Mutating a nanobody against the copper chaperone PCu(A)C

Target, PCu(A)C from Acidisphaera: MTVRPRFRQVRGRAARALFATGAAALIGTAALAAEPGLTVTDGWLRVIIAGRPAAGYFTVRNDGATPRVLNGARSPACGSLMLHRSTEAGGQERMEMVATATVPAHGTLRFTPGDYHLMCMQPTAAVRPGAKVPVTLTFADGGTVSGNFMVRGAKGQ

Starting nanobody: QVQLQESGGGLVQAGGSLRLSCTYSGQIKSRYPMGWFRQAPGKERETVATISSSGSSTQYADAVKGRFTISRDNAKDTVYLEMNSLKPEDTAVYYCASWYLGSGDDIYDNWGQGTQVTVSS

Co-folded model of the target and the binder:
């Protein structure tokens, strides 16, 4: 069962219900939706050998007042898309699966070479230099954010 | 040089249980994340479960959550998949794999030859 889906939806908005009585506060009940939102930028996948796993990188910004916990990712172009983190110990870089990564309130989290990255296992033929691949990030609170990740080859082209 | 060898597959009736083992050697001892993947006839290979190098973090496909458990014993260089409440749709060749970061930031994966699991009604 390869797969699934692809990207689902990006809801821009929440219903607004205004009822105030004399308070002059036009407060919509859409405040229960995921606001403020998450933004993903600078997404890319690095492909060194076609058909072997590809590493994914991005920046995500959280404009909200509470931390958001990234706990997964998916793409129709990957058999699985998993969070990893690299560290250096003793002069050797080493990577490991991680279950989550936290985006601070009013802050950013970067997935960059040598630190956090996505691992795209069993990439499809869509993962080739010059292509764009949709990626959806998922959060522990149920929120998602999606972006198109540029595929780059080994030389960074 | 890395070797992965699966065992424990076989024929089992629906509702039954099996335990798969994957013994590994070479450079992949307790330093790498690993996982179980499966491929049913006519379908693409899919992830079943993954486990971090220490065993402290695991992930499961939705179709197997609550029924399958991945674990590892790094002293025995072995990763396990306990499969309970088996269904005919779990019928597949099950593969063990590891992946790691090589020099130059290259990412490598290694796969076993697979073990057949057949769940009959």
């Amino acid at each position: 069962m390869t797969v699934r889906p692809r990207f689902r939806q990006v809801r821009g908005r929440a219903a607004r219900a205004l009822f105030a009585t004399g308070a002059a506060a036009l407060i919509g009940t859409a405040a229960l939706a995921a606001e403020p939102g998450l933004t993903v930028t600078d997404g890319w996948l690095r492909v060194i050998i076609a058909g072997r796993p590809a590493a994914g990188y991005f920046t995500v910004r959280n404009d909200g007042a509470t931390p958001r916990v990234l706990n997964g990712a998916r793409s129709p172009a990957c058999g699985s898309l998993m969070l990893h983190r690299s560290t250096e110990a003793g002069g050797q870089e080493r990577m490991e699966m991680v279950a989550t990564a936290t985006v601070p309130a009013h802050g950013t989290l970067r997935f960059t070479p040598g630190d956090y990255h996505l691992m795209c296992m069993q990439p499809t033929a869509a993962v080739r230099p010059g292509a764009k691949v949709p990626v959806t990030l998922t959060f522990a609170d149920g929120g998602t954010v999606s972006g198109n990740f540029m595929v780059r080859g080994a030389k960074g082209q | 040089q890395v070797q992965l060898q699966e065992s424990g597959g076989g024929l089992v009736q629906a509702g039954g249980s099996l335990r798969l083992s994957c013994t590994y050697s070479g450079q992949i001892k307790s330093r790498y994340p690993m996982g179980w993947f499966r491929q049913a006839p006519g379908k693409e290979r899919e992830t079943v479960a993954t486990i971090s190098s220490s065993g402290s973090s695991t992930q499961y496909a939705d179709a197997v959550k609550g029924r399958f458990t991945i674990s590892r014993d790094n002293a025995k260089d072995t990763v396990y998949l306990e499969m309970n409440s088996l269904k005919p749709e779990d019928t597949a060749v099950y593969y063990c794999a590891s992946w790691y970061l090589g020099s130059g930031d290259d990412i490598y994966d290694n796969w076993g030859q697979g073990t057949q699991v057949t769940v009959s009604s």

The site lies mostly on the target's strands, where Met82, Met95, Met97, Met119 and Met121 form a largely nonpolar surface with His84. Charged target residues, including Arg46, Arg52, Glu93, Arg94 and Glu96, also meet the binder. Numbering is sequential along each chain and follows no antibody scheme. All structures and binding outcomes here are computed, and none has been checked by experiment. Every mutation is in the binder, and each variant is built on and compared with the current lead, initially the starting nanobody.

1. Q: What happens on mutating tryptophan 99 to arginine in CDR3? A: Computed binding goes down sharply. In the current lead, the tryptophan lies against target Met82, His84, Met95, Met119 and Met121 and hydrogen-bonds to His84. With arginine, no reliable binding arrangement emerges, probably because a flexible, charged side chain is a poor substitute for a broad ring among methionines.

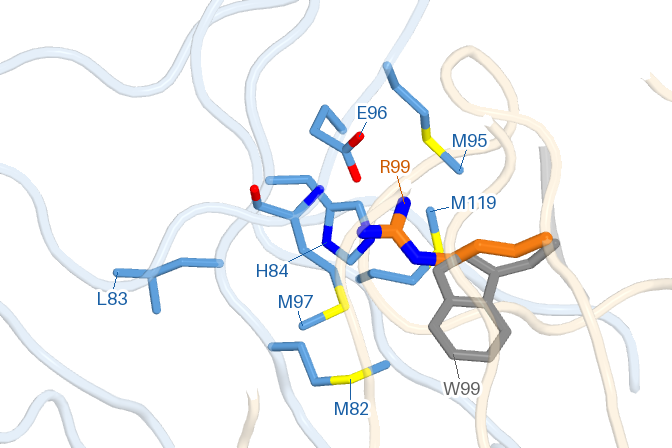
Tryptophan 99 to arginine, overlaid on the earlier pose, with the old side chain gray, the new one orange and target residues, including Met82, His84 and Met119, blue. Dashes in these pictures mark polar contacts in a single prediction; a bond that most other predictions lack is treated as absent in the text.

2. Q: How does threonine 50 to lysine in CDR2 fare with leucine 101 to isoleucine in CDR3? A: The pair is predicted to be severely damaging. Binder Thr50 rests on target Met82 and Met97, and binder Leu101 on target Glu93 and Met95, but the variant cannot be placed with confidence. Lysine may bury a charge, or isoleucine's branching may fit poorly; the effects are not separated.

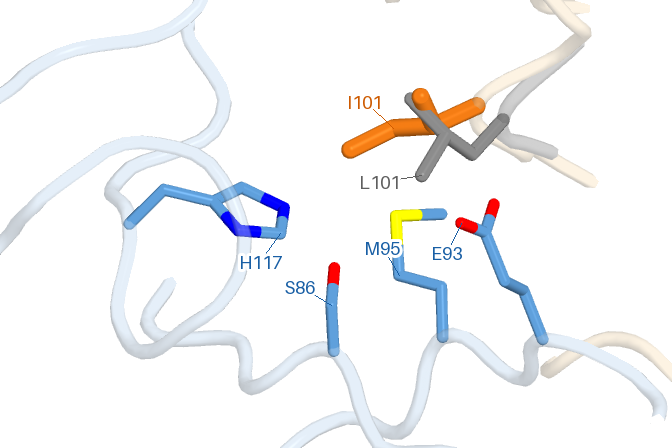
Leucine 101 to isoleucine, beside target Ser86, Glu93, Met95 and His117.

3. Q: What about serine 53 to arginine and serine 57 to methionine, both in CDR2? A: Together they are predicted to be neutral, and neither is kept. Binder Arg53 retains the backbone hydrogen bond to target Glu96, but loses serine's other hydrogen bond to it and approaches the target's like-charged Arg94. Binder Met57 settles against target Met97, Val98 and Ala99, which serine only grazes, and binder Asp106 gains a salt bridge to target Arg46. Gains and losses may cancel.

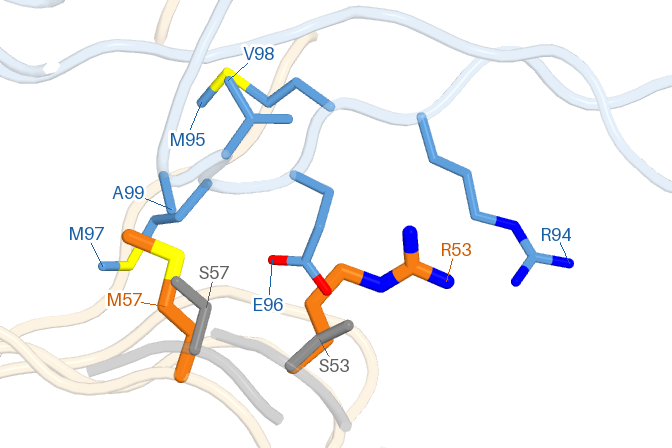
Serine 53 to arginine and serine 57 to methionine, along target Arg94 through Ala99.

4. Q: What follows from proline 33 to tryptophan in CDR1 plus serine 52 to isoleucine in CDR2? A: The variant is predicted to bind far more weakly. Binder Pro33 contacts target Met97, and binder Ser52 contacts target Glu96. Both replacements are bulkier and could crowd this strand, although there is no trustworthy model of the complex to show it.

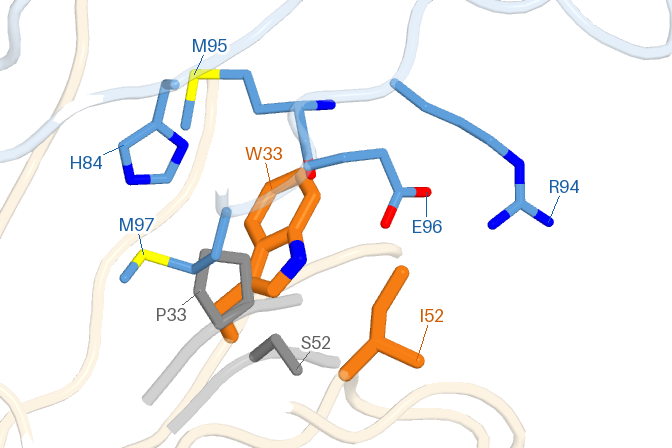
Proline 33 to tryptophan and serine 52 to isoleucine, near target His84, Glu96 and Met97.

5. Q: What does tryptophan 99 to threonine do in CDR3? A: It is predicted to diminish binding greatly, leaving the nanobody's placement uncertain. Threonine is probably too short to cover the target's methionines or reach its His84. Since both a long, charged residue and a small, neutral one fare badly here, the indole ring itself seems important.

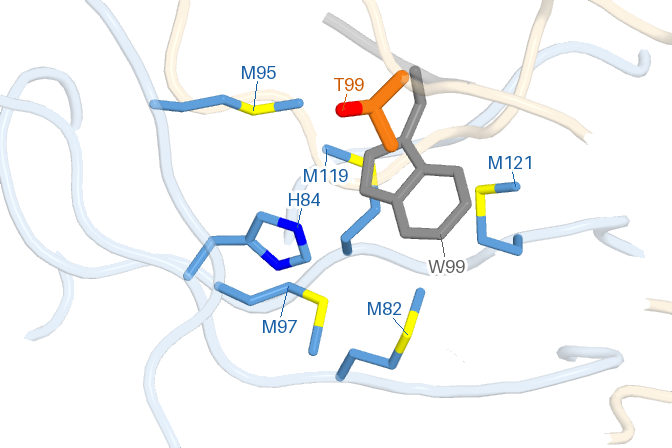
Tryptophan 99 to threonine, overlaid on the earlier pose, with target Met82, His84, Met119 and Met121.

6. Q: What is the effect of tyrosine 108 to serine in CDR3? A: The mutation is predicted to be highly deleterious. The tyrosine only brushes target Arg52, so its contacts do not explain why the variant lacks a dependable bound structure. An effect on the shape of the loop is possible.

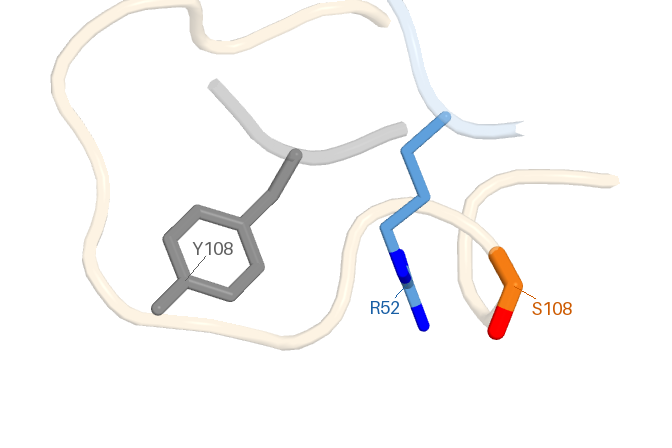
Tyrosine 108 to serine, overlaid on the earlier pose, beside target Arg52.

7. Q: How does arginine 31 to leucine in CDR1 combine with tyrosine 108 to aspartate in CDR3? A: Computed binding goes down. Binder Arg31 lies against target Arg94, so leucine should remove a repulsion, and aspartate could in principle attract target Arg52. The modelled complex is too uncertain to show either benefit, and neither mutation can be singled out as the cause.

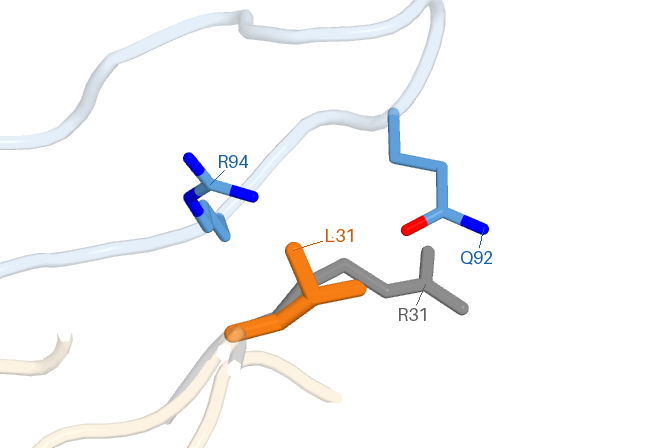
Arginine 31 to leucine, near target Gln92 and Arg94.

8. Q: What comes of aspartate 109 to tryptophan in CDR3? A: It is predicted to be very damaging. The aspartate forms a salt bridge with target Arg52 and touches target Pro53. Tryptophan cannot supply that charge and needs much more room, either of which could explain why no convincing complex emerges.

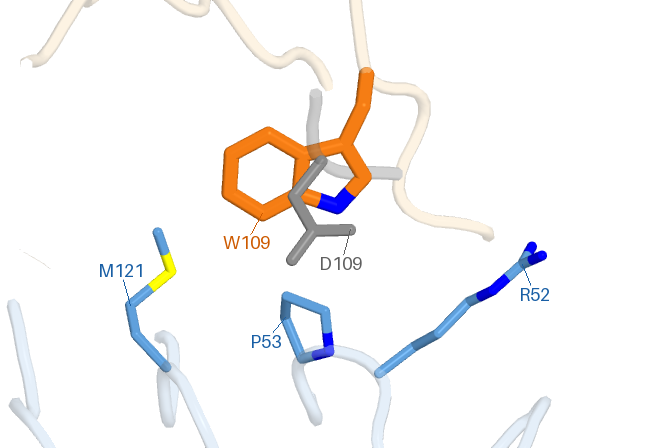
Aspartate 109 to tryptophan, with target Arg52, Pro53 and Met121.

9. Q: What about proline 33 to glutamine in CDR1 with isoleucine 107 to lysine in CDR3? A: Computed binding drops steeply, and the docking is unresolved. Binder Ile107 fits against target Pro53, Ala55 and Met119, a nonpolar patch likely to disfavor lysine. Glutamine also puts a polar group where proline meets target Met97, so either mutation could be responsible.

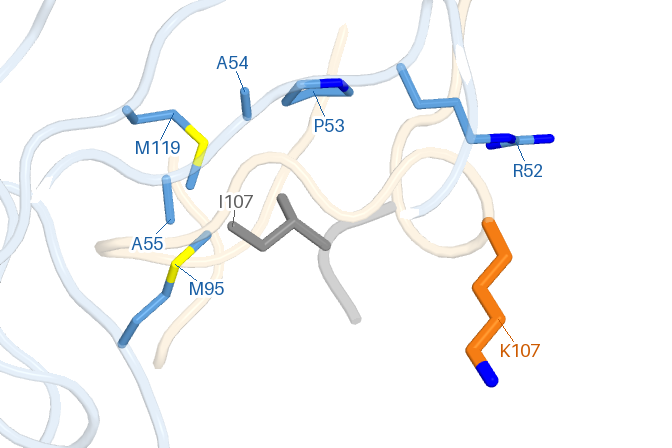
Isoleucine 107 to lysine, overlaid on the earlier pose, near target Pro53, Ala55 and Met119.

10. Q: How do proline 33 to isoleucine in CDR1 and aspartate 109 to tyrosine in CDR3 fare? A: This variant is predicted to bind more weakly. Isoleucine could offer target Met97 a nonpolar surface but lacks proline's backbone constraint, while tyrosine cannot reproduce the salt bridge to target Arg52. Without a secure placement, both explanations remain tentative.

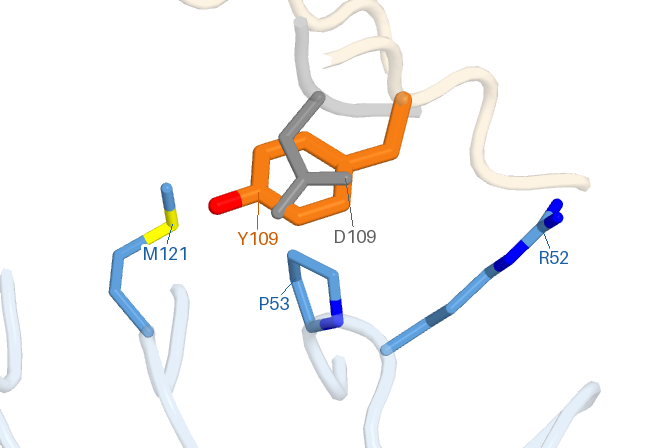
Aspartate 109 to tyrosine, with target Arg52, Pro53 and Met121.

11. Q: What happens with arginine 31 to threonine in CDR1 and tyrosine 108 to glutamine in CDR3? A: The pair is predicted to be advantageous, and the variant becomes the current lead. Binder Thr31 only skims target Arg94 and Glu96, removing the meeting of positive charges, while binder Gln108 lightly touches target Arg52 and Pro53. Elsewhere, binder Gln59 gains a hydrogen bond to the backbone of target Val98, binder Asp106 a salt bridge to target Arg52, and binder Ile107 a contact with target Met95. Charge relief may help, but variant 7 removes the same arginine and fares worse, so the particular replacements seem to matter. Neither earns the credit alone.

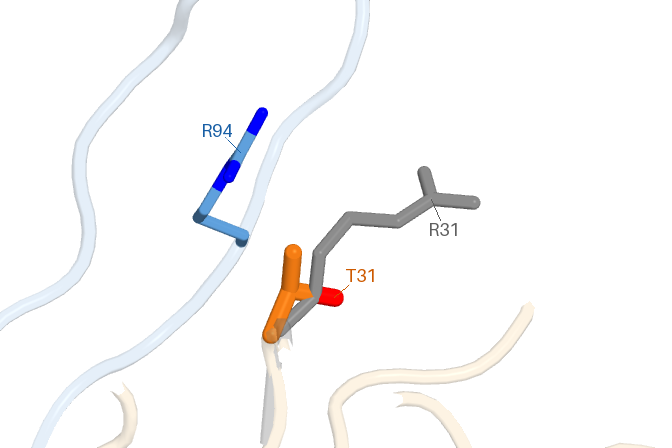
Arginine 31 to threonine, beside target Arg94.

12. Q: What does leucine 101 to tryptophan do in CDR3? A: It is predicted to boost binding and is carried forward. Tryptophan keeps leucine's contacts with target Glu93 and Met95, reaches target Arg94 and His117, and hydrogen-bonds to target Ser86. A large ring with a hydrogen-bond donor appears to suit this partly polar surface. Binder Asp105 also settles against target Arg46 and Ile48 and is no longer close to the target's like-charged Glu93.

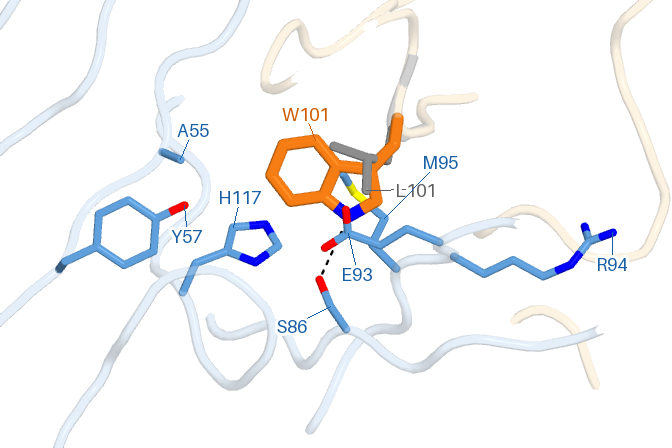
Leucine 101 to tryptophan, among target Ser86, Glu93, Arg94, Met95 and His117.

13. Q: What follows from aspartate 106 to asparagine and aspartate 109 to glycine, both in CDR3? A: The combination is predicted to be strongly deleterious. In the current lead, binder Asp106 contacts target Ile48 and holds the salt bridge to target Arg52, while binder Asp109 now simply rests on target Pro53. The variant has no well-defined bound position. Losing both acids near an arginine may be costly, and glycine may also loosen the loop.

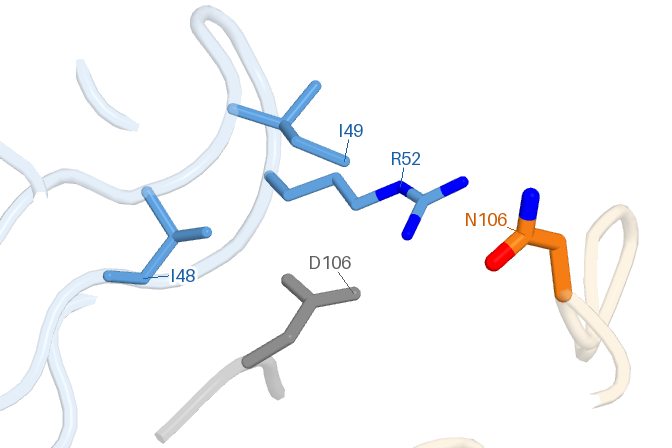
Aspartate 106 to asparagine, overlaid on the earlier pose, with target Ile48, Ile49 and Arg52.

14. Q: What is the effect of tyrosine 100 to tryptophan in CDR3? A: It is predicted to diminish binding. Either ring makes only glancing contact with target Met95, and the losses appear elsewhere. Binder Pro33 loses its contact with target Met97, binder Ser53 its backbone hydrogen bond to target Glu96, and binder Asp105 its contact with target Ile48. The larger ring may shift how the loops sit.

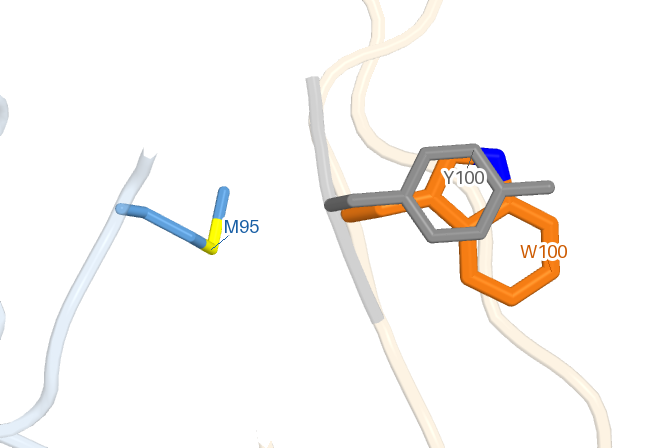
Tyrosine 100 to tryptophan, near target Met95.

15. Q: What comes of proline 33 to asparagine in CDR1? A: Computed binding goes down a long way. Proline meets target Met97 in the current lead, whereas asparagine yields no credible complex. With this position changed alone, the result suggests that proline's rigidity, its compact nonpolar ring or both are important.

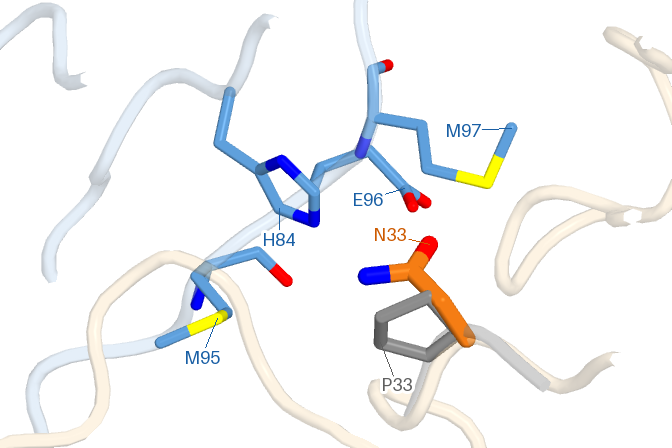
Proline 33 to asparagine, overlaid on the earlier pose, with target His84, Met95, Glu96 and Met97.

16. Q: How does serine 57 to threonine in CDR2 fare with aspartate 105 to glutamate in CDR3? A: The variant is predicted to bind more tightly, and both mutations are kept. Serine only grazes target Met97 and Ala99, whereas threonine, with its extra methyl group, sits against Ala99. Glutamate preserves the salt bridge and close contact with target Arg46 but gives up target Ile48. The added nonpolar contact or the acid's longer reach may help; their shares are unknown.

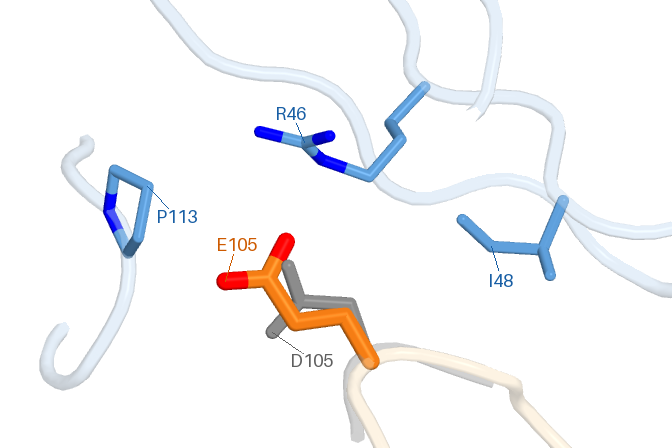
Aspartate 105 to glutamate, with target Arg46, Ile48 and Pro113.

The best design overall is variant 16: QVQLQESGGGLVQAGGSLRLSCTYSGQIKSTYPMGWFRQAPGKERETVATISSSGSTTQYADAVKGRFTISRDNAKDTVYLEMNSLKPEDTAVYYCASWYWGSGEDIQDNWGQGTQVTVSS

It carries arginine 31 to threonine, serine 57 to threonine, leucine 101 to tryptophan, aspartate 105 to glutamate and tyrosine 108 to glutamine. Its interface is modelled with confidence, and it is predicted to bind far more tightly than the starting nanobody.

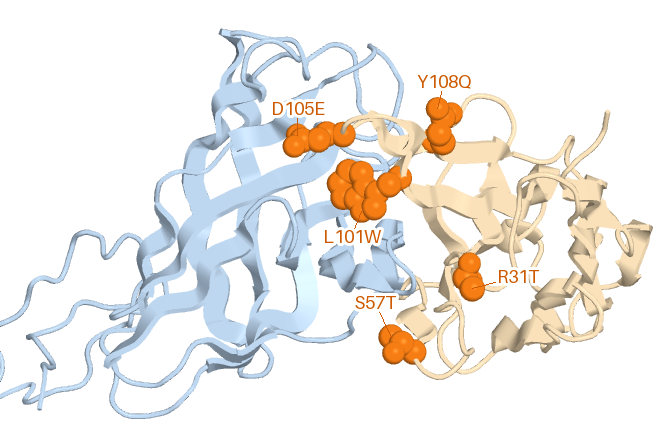
The final complex, with the target pale blue, the binder pale orange and side chains that differ from the start as orange spheres.

For this target, the predictions favor a CDR3 that covers the methionine-rich surface with large, mostly nonpolar side chains. Binder Trp99 lies over target Met82, His84, Met119 and Met121, binder Trp101 spans target Ser86, Met95 and His117, and binder Ile107 meets target Pro53 and Ala55. They also favor acids facing the target's Arg46 and Arg52, supplied by binder Glu105 and Asp106. Along target Arg94 through Ala99, the preferred design uses mostly compact residues: Thr31, Pro33, Thr50, Thr57 and the hydrogen-bonding Ser53.

The predictions argue against replacing binder Trp99 or Pro33, and against bulky rings at binder position 109. Paired mutations also caution against lysine facing the nonpolar surface and against removing both acids near target Arg52. Even binder positions with little target contact need care: tryptophan at 100 and serine at 108 each lower computed binding, while the favored design has Tyr100 and Gln108.